User: How does a small helical protein grip a site made largely of greasy side chains, with charged residues along one edge? The target is a ligand-binding SRPBCC domain-containing protein from Bacillaceae, and the binder is a 73-residue minibinder.

Target: MFKHTFYYKTDILQPLETIWPFFQTNENLAAITGFPKIKVLGDKEVFKGSAVHLQLNFFIVKLNWKGEITETADRKYFIDEGLKIPFPFKSWRHVHAFKRLEGNGTRMIDRVEYTSFLPPFIVNLMLKGMFADRKRQLKKMFGSF

Starting binder: DDDDDKETKRKKAAIIILMLLYSLKGLLREIDDDDDDSSSDDESSSSSSSKAIALIIKLIIAIRIVIIYFLAD

Advisor: It has to bury nonpolar surface snugly while leaving polar groups a partner or access to water. This binder approaches the site with two helices. All structures here are computed models, and the binding outcomes are predictions drawn from them, not measurements.

User: Is the binder mutant with Tyr22Gly and Arg29Asn a gain or a loss for binding?

Advisor: A predicted loss. In the parent, the best design so far, Tyr22 on helix 1 lies against the target's Gly34 and Phe35 and hydrogen-bonds to Asp133. Arg29 touches the target's Arg136 despite their like charges. The mutant cannot be placed reliably. Glycine removes the ring and tends to destabilize helices, but either substitution could be responsible.

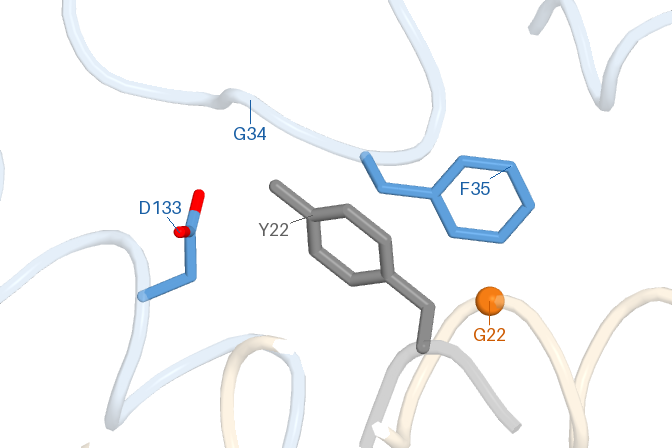
Tyr22Gly beside the target's Gly34, Phe35 and Asp133, with the old side chain gray, the new residue orange and target residues blue. Each close-up shows one of several predicted models, with close polar atoms joined by dashes; the description keeps to bonds found in a majority of the models.

User: Are Lys11Arg and Leu27Glu likely to strengthen binding?

Advisor: No, they probably weaken it. Neither residue at position 11 keeps hold of the target. Glu27, like the leucine, rests on the target's Lys128 and Gly129, adding a salt bridge to the former and a backbone hydrogen bond to the latter. Those bonds may not repay the cost of pulling a carboxylate from water, though Arg11 could also contribute.

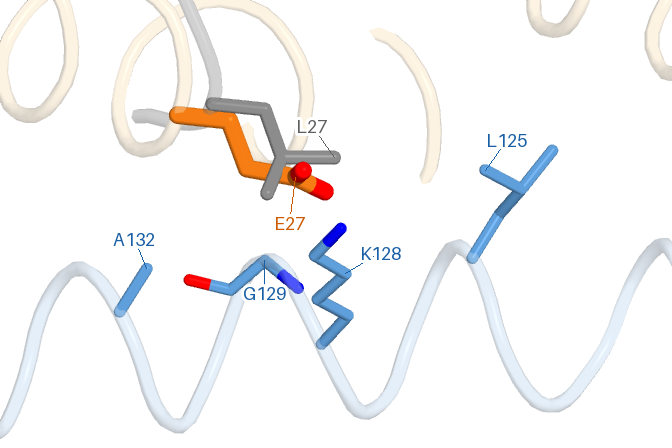
Leu27Glu with the target's Leu125, Lys128, Gly129 and Ala132.

User: Is binding diminished in the Leu55Ile mutant?

Advisor: No, it is predicted to be about the same. Leu55 on helix 2 only grazes the target's Leu125, and isoleucine makes no lasting contact, so there seems little to lose.

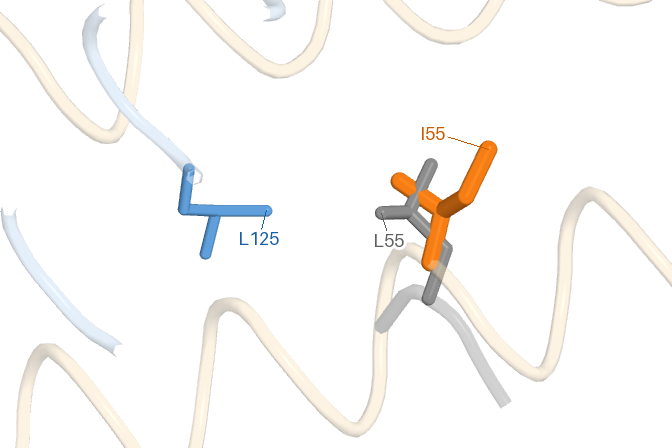
Leu55Ile near the target's Leu125.

User: Assume Leu20Met is introduced. Is binding predicted to drop?

Advisor: Yes, it is predicted to drop. Leu20 on helix 1 nestles among the target's Ile122, Leu125 and Met126, whereas methionine reaches only Met126. Both are hydrophobic, so the branched leucine probably fits this helical surface better.

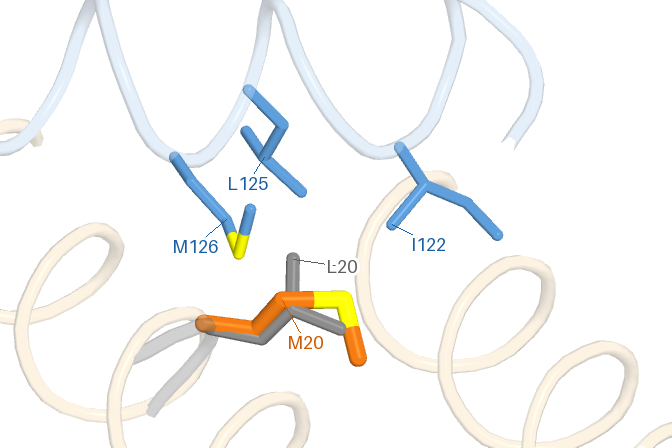
Leu20Met against the target's Ile122, Leu125 and Met126.

User: Is Lys12Gln a gain or a loss?

Advisor: Seemingly neither; the prediction is a wash. Both side chains lean on the target's Phe87, which suggests that the contact needs their methylene groups more than a positive charge.

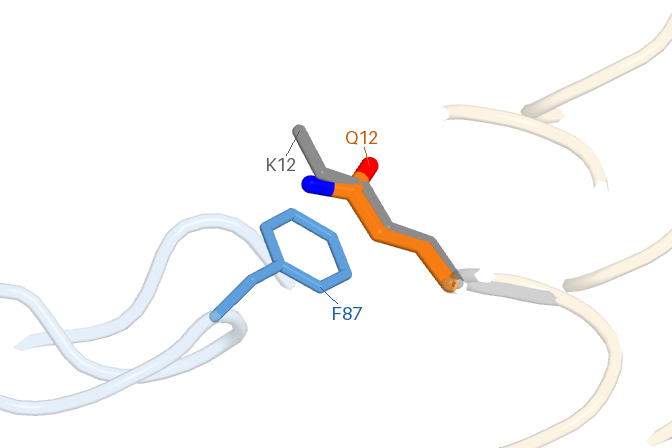
Lys12Gln beside the target's Phe87.

User: Are Lys11Leu, Arg29Leu, Glu30Met and Ile61Ser together likely to strengthen binding?

Advisor: No, they probably weaken it greatly, and the models settle on no dependable arrangement. In the parent, Glu30 forms a salt bridge with the target's Lys135 and a hydrogen bond with Tyr8, while Ile61 covers the target's Phe121. Putting greasy residues at 29 and 30 plausibly mismatches the charged edge, but the blame cannot be divided.

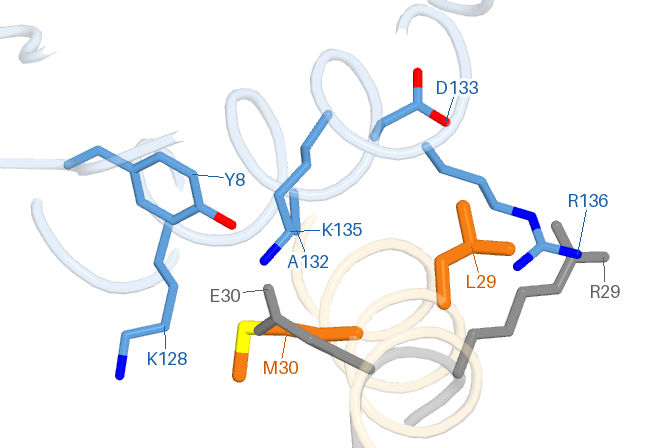
Glu30Met and Arg29Leu near the target's Tyr8, Asp133, Lys135 and Arg136.

User: Is binding diminished with Ile15Val, Leu20Ile, Arg29Phe and Glu30Gly?

Advisor: Yes, sharply diminished in the prediction, again without a trustworthy bound structure. Valine shortens Ile15, which sits against the target's Phe58, Val61 and Leu63. Isoleucine shifts the branch point at position 20, and positions 29 and 30 lose their charges. Any of these could matter.

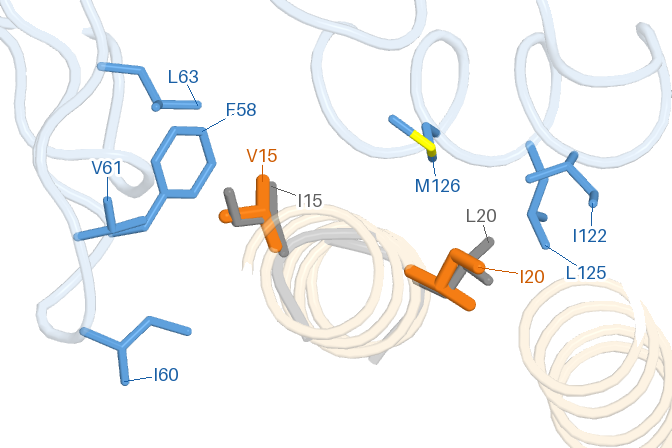
Ile15Val and Leu20Ile with the target's Phe58, Val61, Leu63, Ile122, Leu125 and Met126.

User: Assume Lys12Pro. Is binding predicted to drop?

Advisor: Yes, a drop is predicted. Proline still touches the target's Phe87, and the binder's Lys11 now reaches the target's Val61, so lost contacts do not explain it. Since glutamine is tolerated here, the likelier cause is that proline, lacking a backbone NH, disturbs helix 1.

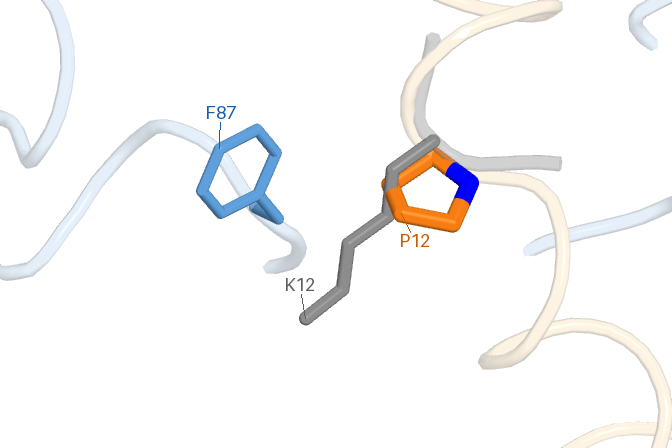
Lys12Pro beside the target's Phe87.

User: Gain or loss for Ile61Thr?

Advisor: Neither, by the prediction. Threonine is also beta-branched and keeps the contact with the target's Phe121, so a smaller, more polar residue apparently suffices.

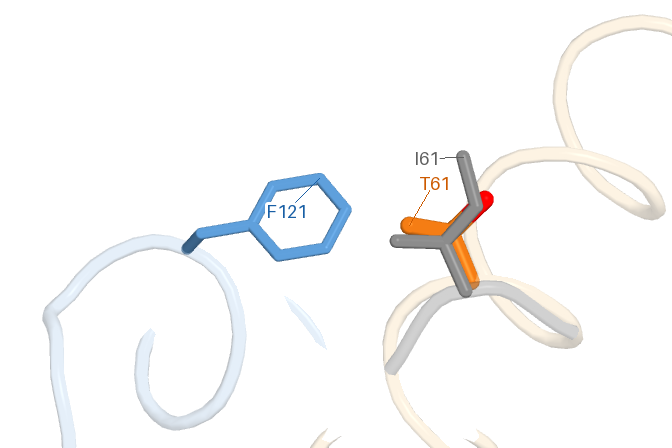
Ile61Thr against the target's Phe121.

User: Are Leu18Trp, Met19Ile, Leu27His and Arg29Glu likely to strengthen binding?

Advisor: No, they probably weaken it. Trp18 trades the target's Phe35 for Phe59 while keeping Ile60, and Ile19 loses the target's Pro36. His27 gains a hydrogen bond to the target's Leu125 backbone. Glu29 forms a salt bridge with the target's Arg136 but sits near the like-charged Asp133. Elsewhere, the binder's Ile15 leaves Phe58, and Tyr22 loses Gly34 and its bond to Asp133. Disrupted packing along helix 1 may outweigh the new polar bonds.

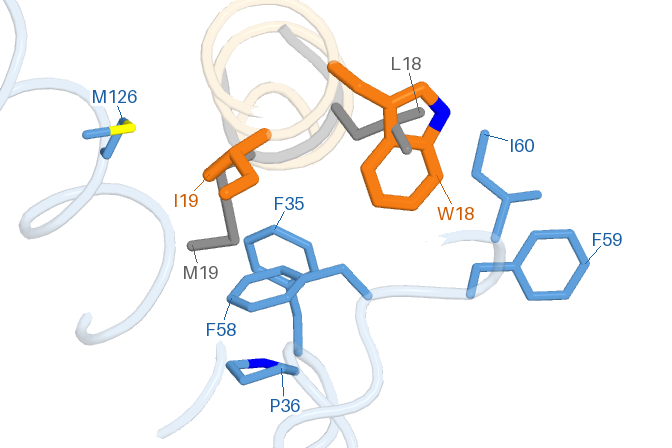
Met19Ile and Leu18Trp among the target's Phe35, Pro36, Phe58, Phe59, Ile60 and Met126.

User: Is binding diminished in the Ile65Asn mutant?

Advisor: No, it is predicted to be undiminished. Ile65 on helix 2 rests on the target's Ile122, while asparagine merely brushes Phe121 and Ile122. That contact evidently contributes little.

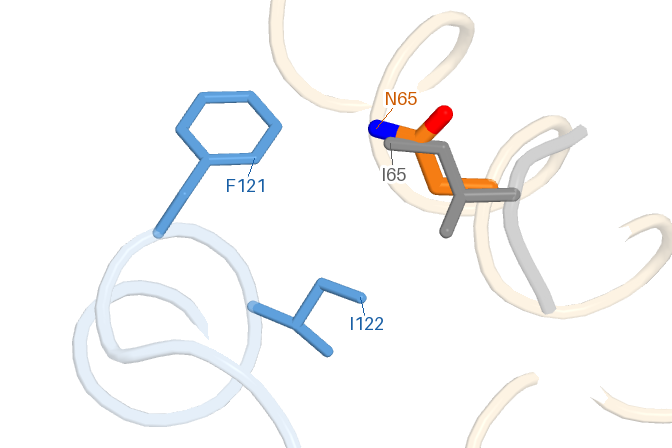
Ile65Asn near the target's Phe121 and Ile122.

User: Assume Ile16Leu, Tyr22His, Leu27Met and Glu30Leu. Is binding predicted to drop?

Advisor: Yes, it is predicted to fall. Leu16 loses the target's Pro88, and His22 keeps Phe35 but not Gly34 or Asp133. Met27 touches what leucine does. Leu30 meets the target's Ala132 and Lys135 without glutamate's polar bonds. The binder's Leu59 gains Leu125, but Leu20 slips off Ile122 and Leu125. The losses are spread too widely to single out a cause.

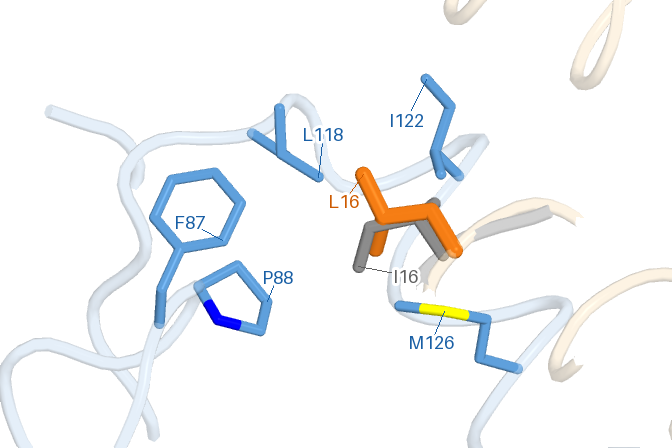
Ile16Leu with the target's Phe87, Pro88, Leu118, Ile122 and Met126.

User: Is Leu59Tyr with Ile61Thr a gain or a loss?

Advisor: A predicted gain, and this mutant becomes the parent. Leu59 on helix 2 has no steady partner, whereas tyrosine lies against the target's Leu125 and hydrogen-bonds to its backbone. Thr61 stays on the target's Phe121. Because Ile61Thr alone is neutral, the tyrosine probably supplies the benefit, its ring adding nonpolar contact and its hydroxyl a polar anchor.

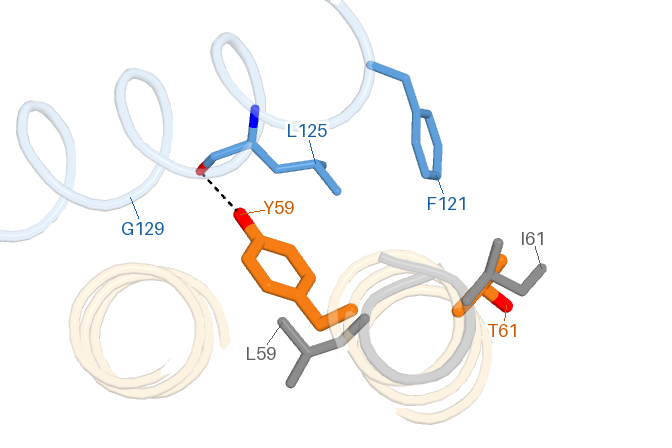
Leu59Tyr and Ile61Thr with the target's Phe121, Leu125 and Gly129.

User: Is Gly26Ser likely to strengthen binding?

Advisor: Yes, likely, and it is carried into the parent. Gly26 on helix 1 scarcely reaches the target's Ala132 and Arg136, while serine sits against Asp133. A small polar side chain may fill a gap at this charged edge, and replacing glycine may also steady the helix.

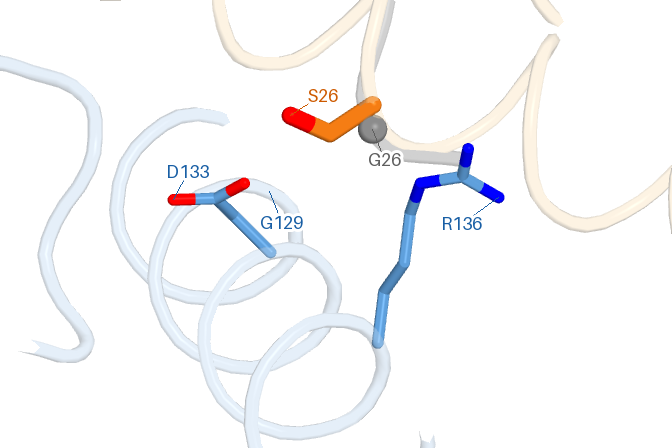
Gly26Ser near the target's Gly129, Asp133 and Arg136.

User: Is binding diminished with Ala62Ser and Ile65Val?

Advisor: Yes, diminished in the models. Ala62 sits on the target's Phe121, but serine only skims Phe121, Ile122 and Leu125. Val65 keeps isoleucine's contacts with Phe121 and Ile122. The binder's Lys58 also loses Phe121, and Leu20 swaps Leu125 for Ile122. Since position 65 tolerates asparagine in an earlier parent, a hydroxyl at 62 facing a greasy patch is the likelier problem, though it is not tested alone.

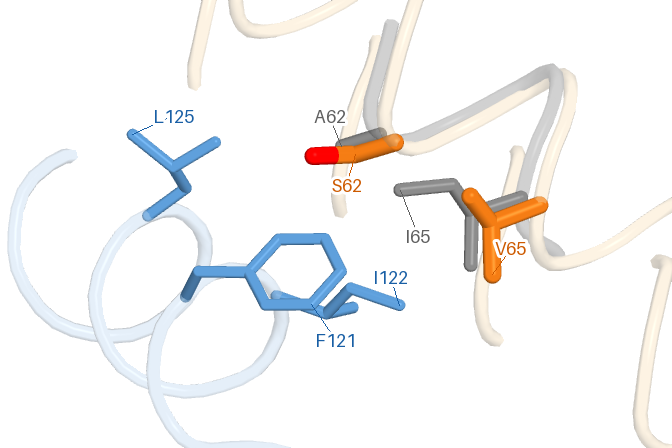
Ala62Ser and Ile65Val against the target's Phe121, Ile122 and Leu125.

User: Assume Thr8Ile, Tyr22Phe, Ser44Ala and Tyr69Met. Is binding predicted to drop?

Advisor: No, it is predicted to rise, and all four are kept. Phe22 retains the target's Gly34, Phe35 and Asp133 without the hydrogen bond, so that bond appears dispensable. Met69 replaces tyrosine against the target's Leu118. Position 8 on helix 1 and position 44 in a loop have no steady target contact before or after. The contacts do not explain the gain, and no single substitution can be credited.

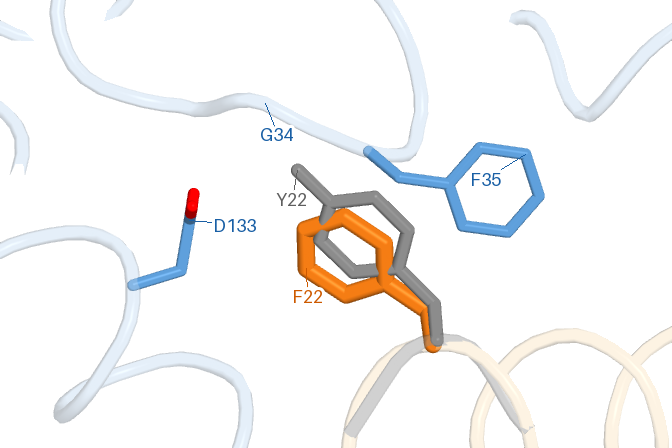
Tyr22Phe beside the target's Gly34, Phe35 and Asp133.

User: Which design comes out best overall?

Advisor: That last mutant, carrying Thr8Ile, Tyr22Phe, Gly26Ser, Ser44Ala, Leu59Tyr, Ile61Thr and Tyr69Met. It is predicted to bind far better than the starting binder, with a confidently modelled interface.

Final binder: DDDDDKEIKRKKAAIIILMLLFSLKSLLREIDDDDDDSSSDDEASSSSSSKAIALIIKYITAIRIVIIMFLAD

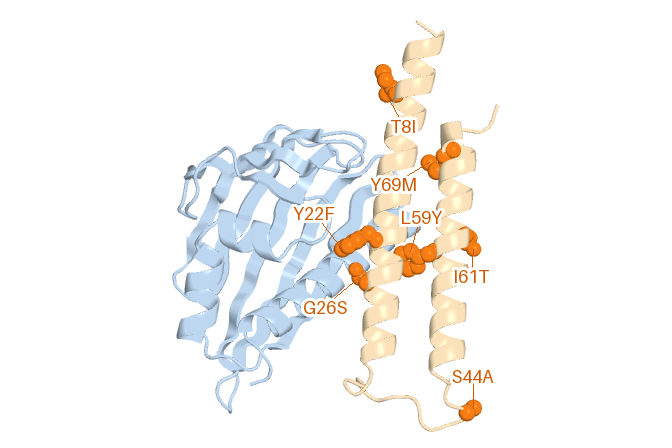
The final complex, with the target pale blue, the binder pale orange and side chains that differ from the start as orange spheres.

User: What does this target want from a binder?

Advisor: The predictions favor a closely fitted hydrophobic face on helix 1. The binder's Ile15, Ile16, Leu18 and Met19 cover target residues including Phe35, Phe58, Phe87 and Met126, though none is varied alone. Leucine is preferred to methionine at 20, and a six-membered aromatic ring suits 22. Toward the charged edge, the favored design has a small serine at 26, leucine at 27 and glutamate at 30, paired with the target's Lys135.

On helix 2, the predictions favor tyrosine at 59 for the target's Leu125 and its backbone, and probably alanine at 62 against Phe121. Val66, Met69 and Phe70 extend the nonpolar cover. Positions 12, 61 and 65 accept the polar replacements tried singly, and 55 accepts isoleucine.

The models argue against proline at 12, against combinations that strip the ring from 22 or the charge from 30, and against counting on a new salt bridge, since both mutants that add one are predicted to bind more weakly.